User: The target is a DUF2442 domain-containing protein from the Terrabacteria group.

Target sequence: MRKMDSRFFPEVLQVVPGDNYTVYAYFNDGTVRRYDASELVMRSGILAQLRDRKVFVDRLTVMNGTVAWDIAGNRDETKCIDIDPFTVYASPVVKDPLEEAV

Starting minibinder: GINPNVVIEIKGKKMSPEDLEEIVKLVEKYEKTGKLSEKDIEKLVKIQTKYFGPQFKSRYERYKDDPFGIETVINVAKYLFEKYEKKANQ

Advisor: All structures and binding effects here are computed predictions, not measurements.

User: The first trial is F68D. Binder F68, in helix 4, rests against target L40, R43, L47 and I83. Is the variant predicted to bind more strongly or weakly than the start?

Advisor: Far more weakly, with no reliable pose predicted. Aspartate probably puts a charge where a largely hydrophobic patch favors a nonpolar ring.

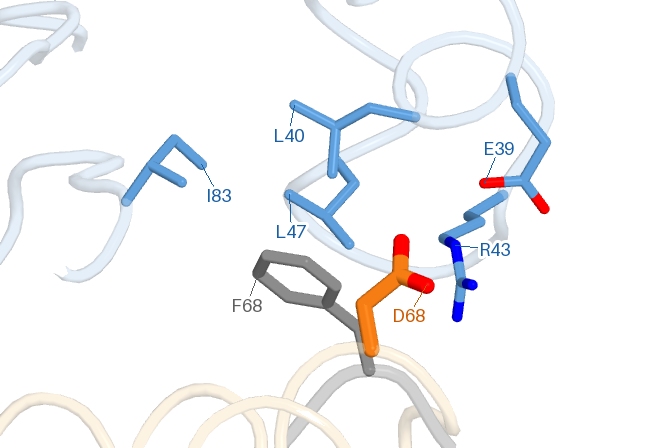
F68D overlaid on the earlier pose, with the old side chain gray, the new orange, and target L40, R43, L47 and I83 blue. Throughout, dashed lines are the polar contacts of just the one model drawn; the discussion ignores those that don't recur across predictions.

User: In helix 4, binder K86 has no stable contact and K87 touches target S6. Does K86Y with K87L strengthen the predicted hold?

Advisor: Yes, predicted binding strengthens, and this becomes the baseline. Y86 reaches target M4, L87 still meets S6, and binder I8, E9 and Y79 gain contacts with target F9, S6 and P10, respectively. Better packing along the target's N-terminal loop may explain it, though neither mutation is isolated.

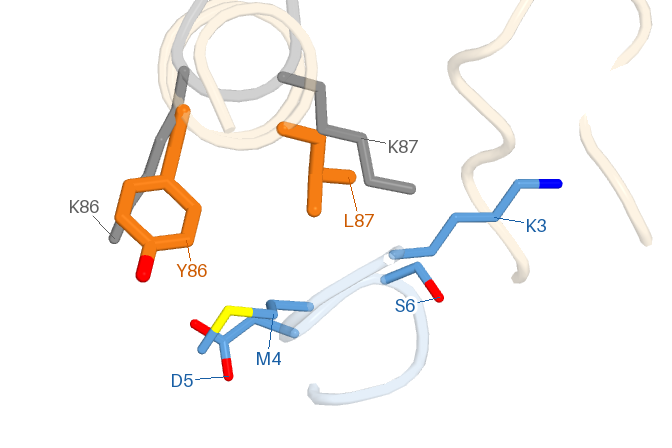
K86Y and K87L beside target K3, M4, D5 and S6.

User: On this baseline, binder F68 touches the same patch. Does F68D do anything to modelled binding here?

Advisor: Yes, it greatly weakens it in the prediction. Again no dependable pose emerges, suggesting the added contacts cannot replace this hydrophobic anchor.

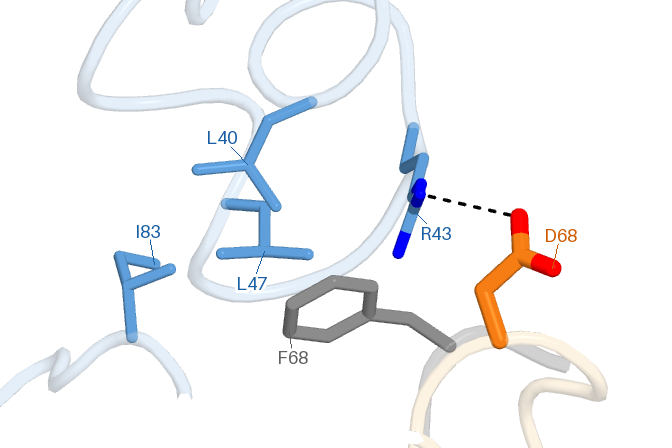
F68D among target L40, R43, L47 and I83.

User: In helix 4, binder I70 makes no consistent contact and T72 leans on target D84. Can I order I70V with T72S without expecting to lose binding?

Advisor: Yes, binding is predicted to improve, and both join the baseline. V70 also lacks a steady partner, while S72 hydrogen-bonds to target D84. That bond is a plausible cause, but the mutations come together.

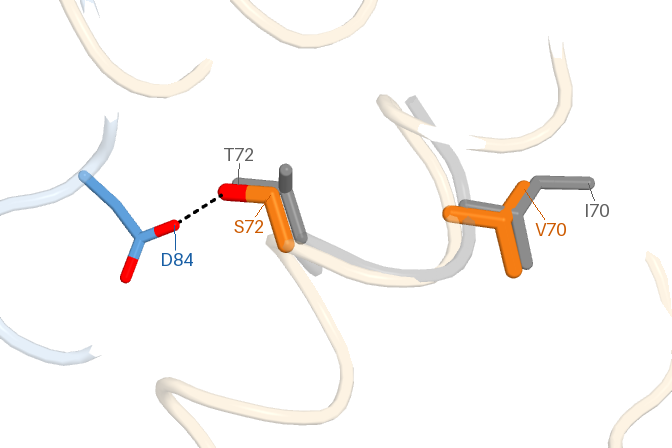
I70V and T72S with target D84.

User: Binder loop residue E9 pairs backbones with target S6, while Y86 now hydrogen-bonds to target R2 and touches M4. After E9R and Y86A, is modelled binding more or less avid?

Advisor: Less avid, the prediction suggests. R9 forms a salt bridge with target D5, and binder N5 and V7 gain contacts. However, A86 loses its partners, and binder I8, Y79 and L80 leave target F9. The lost packing probably outweighs the gains.

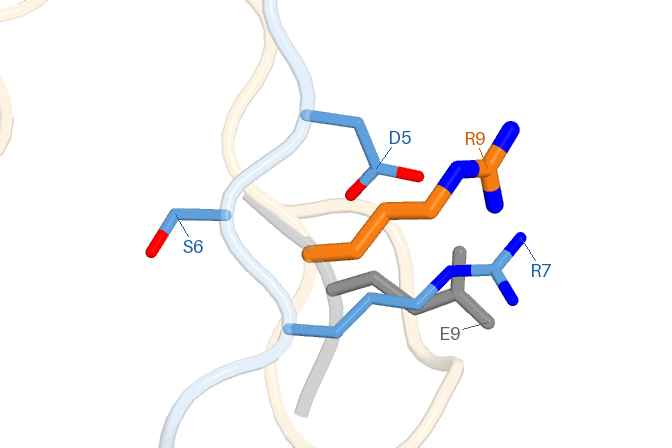
E9R near target D5, S6 and R7.

User: In helix 4, binder E71 salt-bridges target R43, and Y79 covers target F9, P10 and F86. Is the E71P, Y79T variant predicted to be stronger or weaker than the baseline?

Advisor: Much weaker in the prediction, and its placement is uncertain. Proline removes the charge and may distort the helix, while threonine offers less packing surface. Either could be responsible.

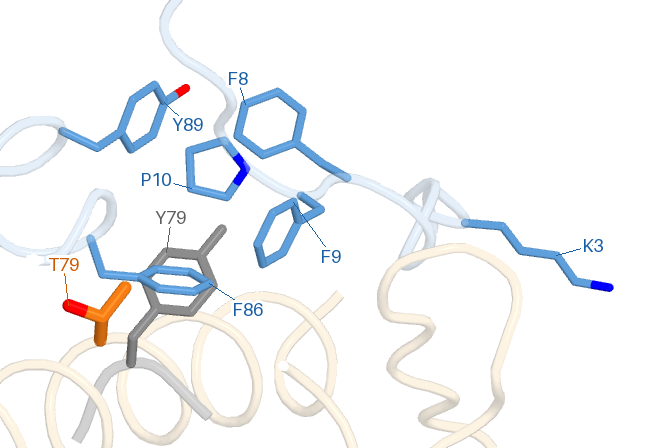
Y79T near target F9, P10, F86 and Y89.

User: Binder K83, in helix 4, touches target M4 and F9 and hydrogen-bonds to the backbone of D5 and F8. Does K83Y strengthen the modelled grip?

Advisor: No, predicted binding gets weaker. Y83 keeps only target M4, and binder I8, E9 and Y79 lose contacts. Lysine's amino group probably organizes this target loop by bonding to its carbonyls.

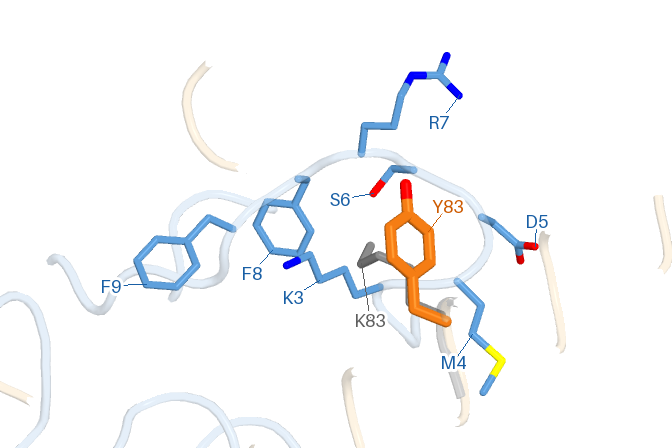
K83Y beside target M4, D5, F8 and F9.

User: Binder E9 has its backbone bond to target S6, and Q55, in helix 3, touches target N64. Do E9A and Q55R together affect predicted binding?

Advisor: Yes, they sharply weaken predicted binding. R55 keeps target N64, but A9 only grazes target S6 and R7, and binder I8 and F56 lose target F9 and F86, respectively. Loosened packing may be the cause, though the mutations' shares are unclear.

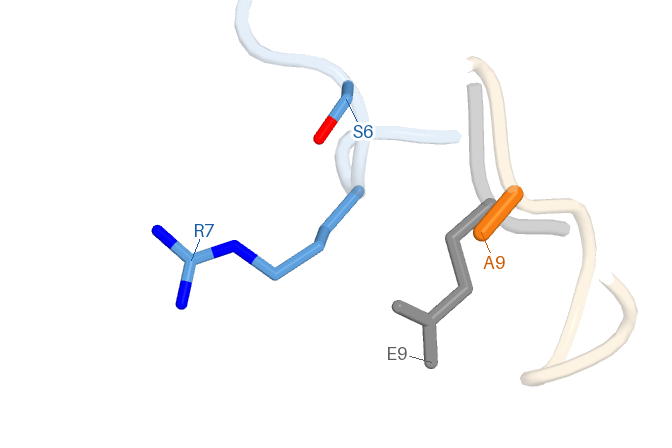
E9A beside target S6 and R7.

User: Binder R62, in helix 3, salt-bridges target D82, touches I46 and C80, and bonds to the backbone of E77, T78 and C80. Binder Y86 meets target R2 and M4. Can I order R62Y with Y86W and expect to keep binding?

Advisor: No, predicted binding drops steeply. Y62 lies against target I46 and K79, and W86 finds no lasting partner. Losing arginine's polar network probably matters, although Y86W may contribute.

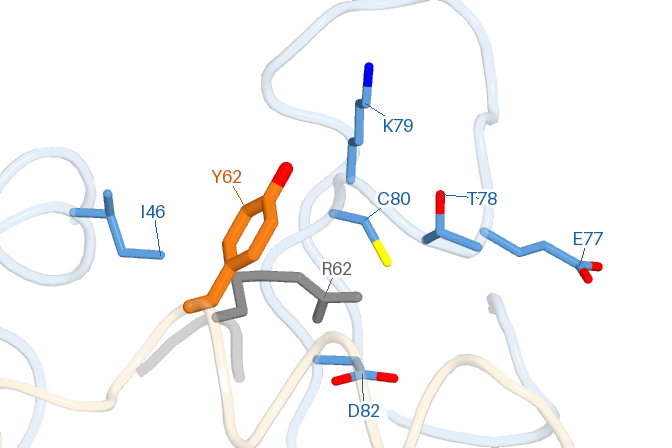
R62Y near target I46, K79, C80 and D82.

User: Binder D66, in a loop, forms a salt bridge with target R43. After D66K, is modelled binding more or less avid?

Advisor: Far less avid, by the prediction, with no convincing bound arrangement. Reversing the charge likely turns attraction to target R43 into repulsion.

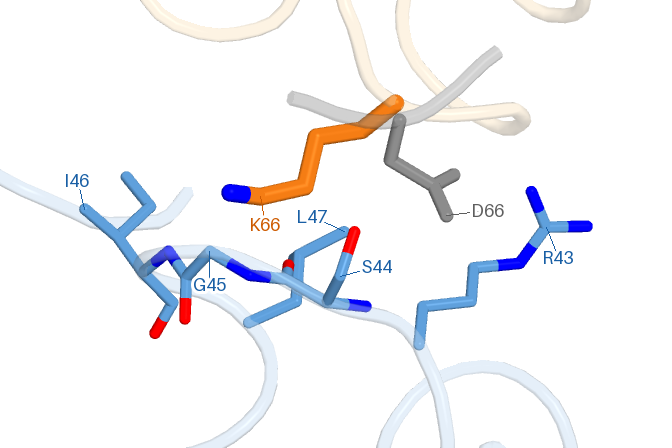
D66K overlaid on the earlier pose, near target R43, S44 and L47.

User: Binder F56, in helix 3, sits against target F86. Is F56R predicted to make a stronger or weaker binder?

Advisor: A much weaker one, as modelled. R56 merely brushes target D84, P85 and F86, and binder I8 and R62 lose some packing. Arginine seems a poor substitute in this aromatic contact.

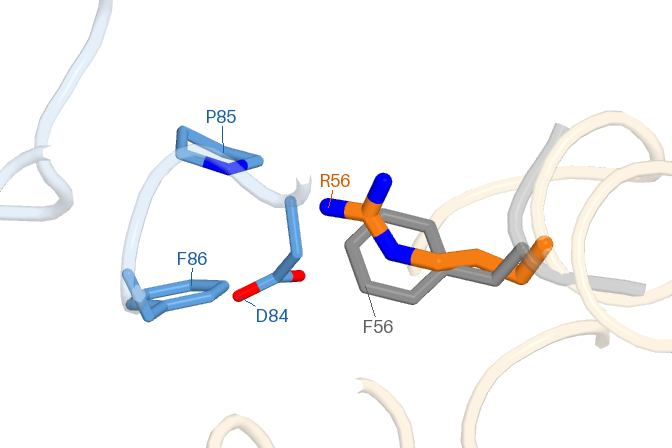
F56R beside target D84, P85 and F86.

User: Returning to binder D66 and its salt bridge with target R43, does D66Y strengthen the predicted hold?

Advisor: No, predicted binding weakens. Y66 lies against target R43 and L47 and bonds to the S44 backbone, while binder E9 and R62 lose hydrogen bonds. The new contacts apparently make up only part of what is lost.

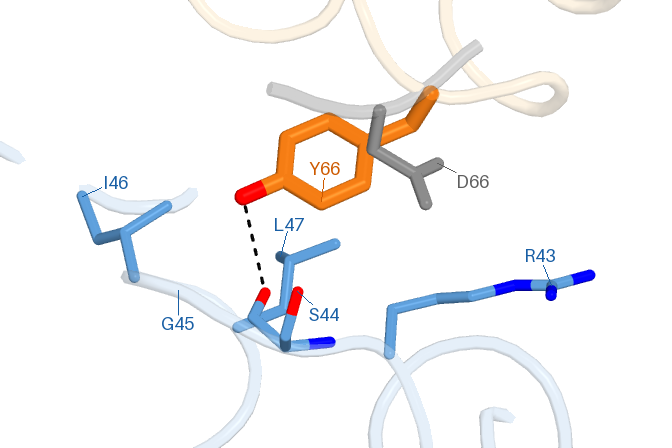
D66Y beside target R43, S44 and L47.

User: Binder V76, in helix 4, touches target D84 and F86. Does V76M, with D66V at that same salt bridge, change modelled binding?

Advisor: Yes, modelled binding becomes far weaker. V66 only skims target S44, M76 retains just target F86, and binder R62 loses packing with target I46 and C80. The missing salt bridge is a likely factor, and the longer methionine may also fit poorly.

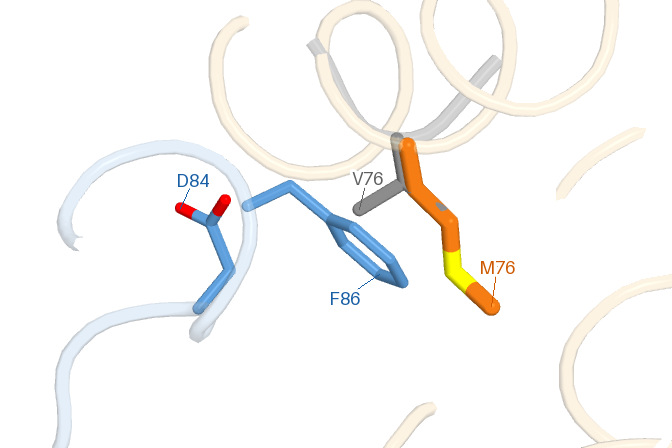
V76M near target D84 and F86.

User: Binder R62 holds target D82, I46 and the nearby loop backbone. Can I order R62M alone without an expected loss?

Advisor: No, binding is predicted to drop. M62 nestles against target I46, K79, C80 and I81 but forms no salt bridge or hydrogen bonds. Packing alone seems unable to replace them.

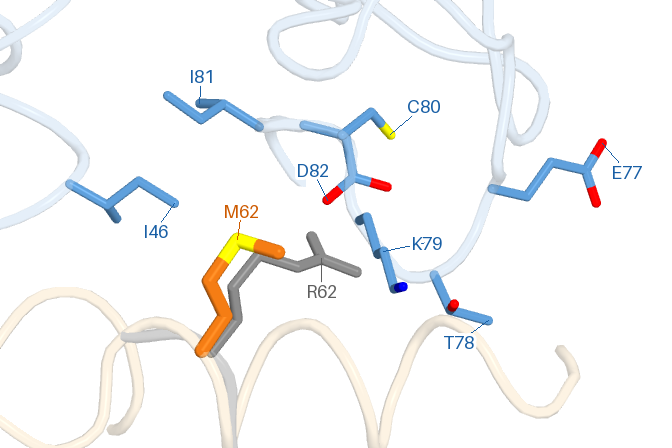
R62M among target I46, K79, C80, I81 and D82.

User: Binder F52, in helix 2, touches target F9 and F86, and D66 pairs with target R43. After F52W and D66Q, is predicted binding more or less avid?

Advisor: Much less avid, it appears, and no trustworthy pose is predicted. Tryptophan may crowd the aromatic cluster, and glutamine cannot form the salt bridge, but their effects cannot be separated.

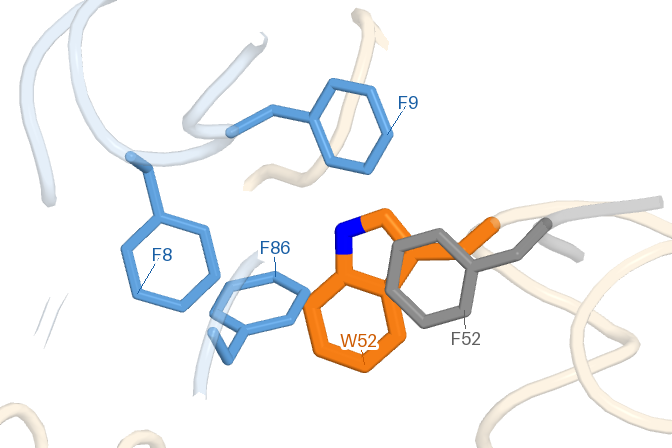
F52W near target F8, F9 and F86.

User: Binder S58, in helix 3, hardly reaches target T78. Is the S58R variant predicted to be stronger or weaker than the baseline?

Advisor: Stronger in the prediction, so it becomes the baseline. R58 settles against target T78, although binder R62 gives up its bond to target E77 and its packing on C80. Longer reach may help, but the contacts do not fully explain the gain.

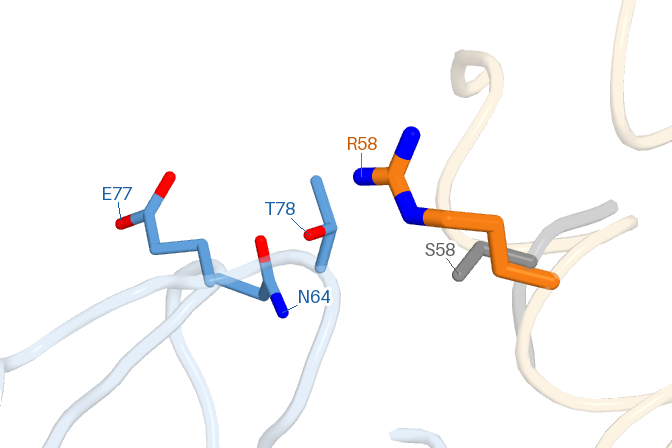
S58R near target N64, E77 and T78.

User: Which design is best overall, and what does this target want?

Advisor: The best carries S58R, I70V, T72S, K86Y and K87L. It is predicted to bind far better than the start, with a confidently modelled interface.

Final sequence: GINPNVVIEIKGKKMSPEDLEEIVKLVEKYEKTGKLSEKDIEKLVKIQTKYFGPQFKRRYERYKDDPFGVESVINVAKYLFEKYEYLANQ

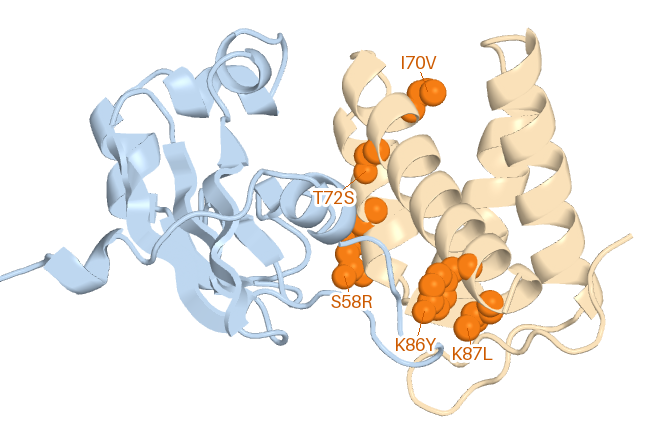
The final complex, with the target pale blue, the binder pale orange and the changed side chains as orange spheres.

The predictions favor aromatic packing: binder F68 on the target's L40, L47 and I83 patch, and binder F52, F56 and Y79 around target F9 and F86. Of these, only F68 and F56 are mutated alone.

They also favor specific charges: arginine at binder 62 for target D82 and the adjacent backbone, aspartate at 66 for target R43, and lysine at 83 for the target's N-terminal loop. Binder R59, Y63, E71 and N75 add polar contacts whose individual importance is untested.

The predicted gains come with arginine at binder 58, serine at 72 alongside valine at 70, and tyrosine and leucine at 86 and 87. The predictions argue against putting charges in place of the aromatic anchors, reversing the charge facing target R43, or trading salt bridges and backbone hydrogen bonds for bulk.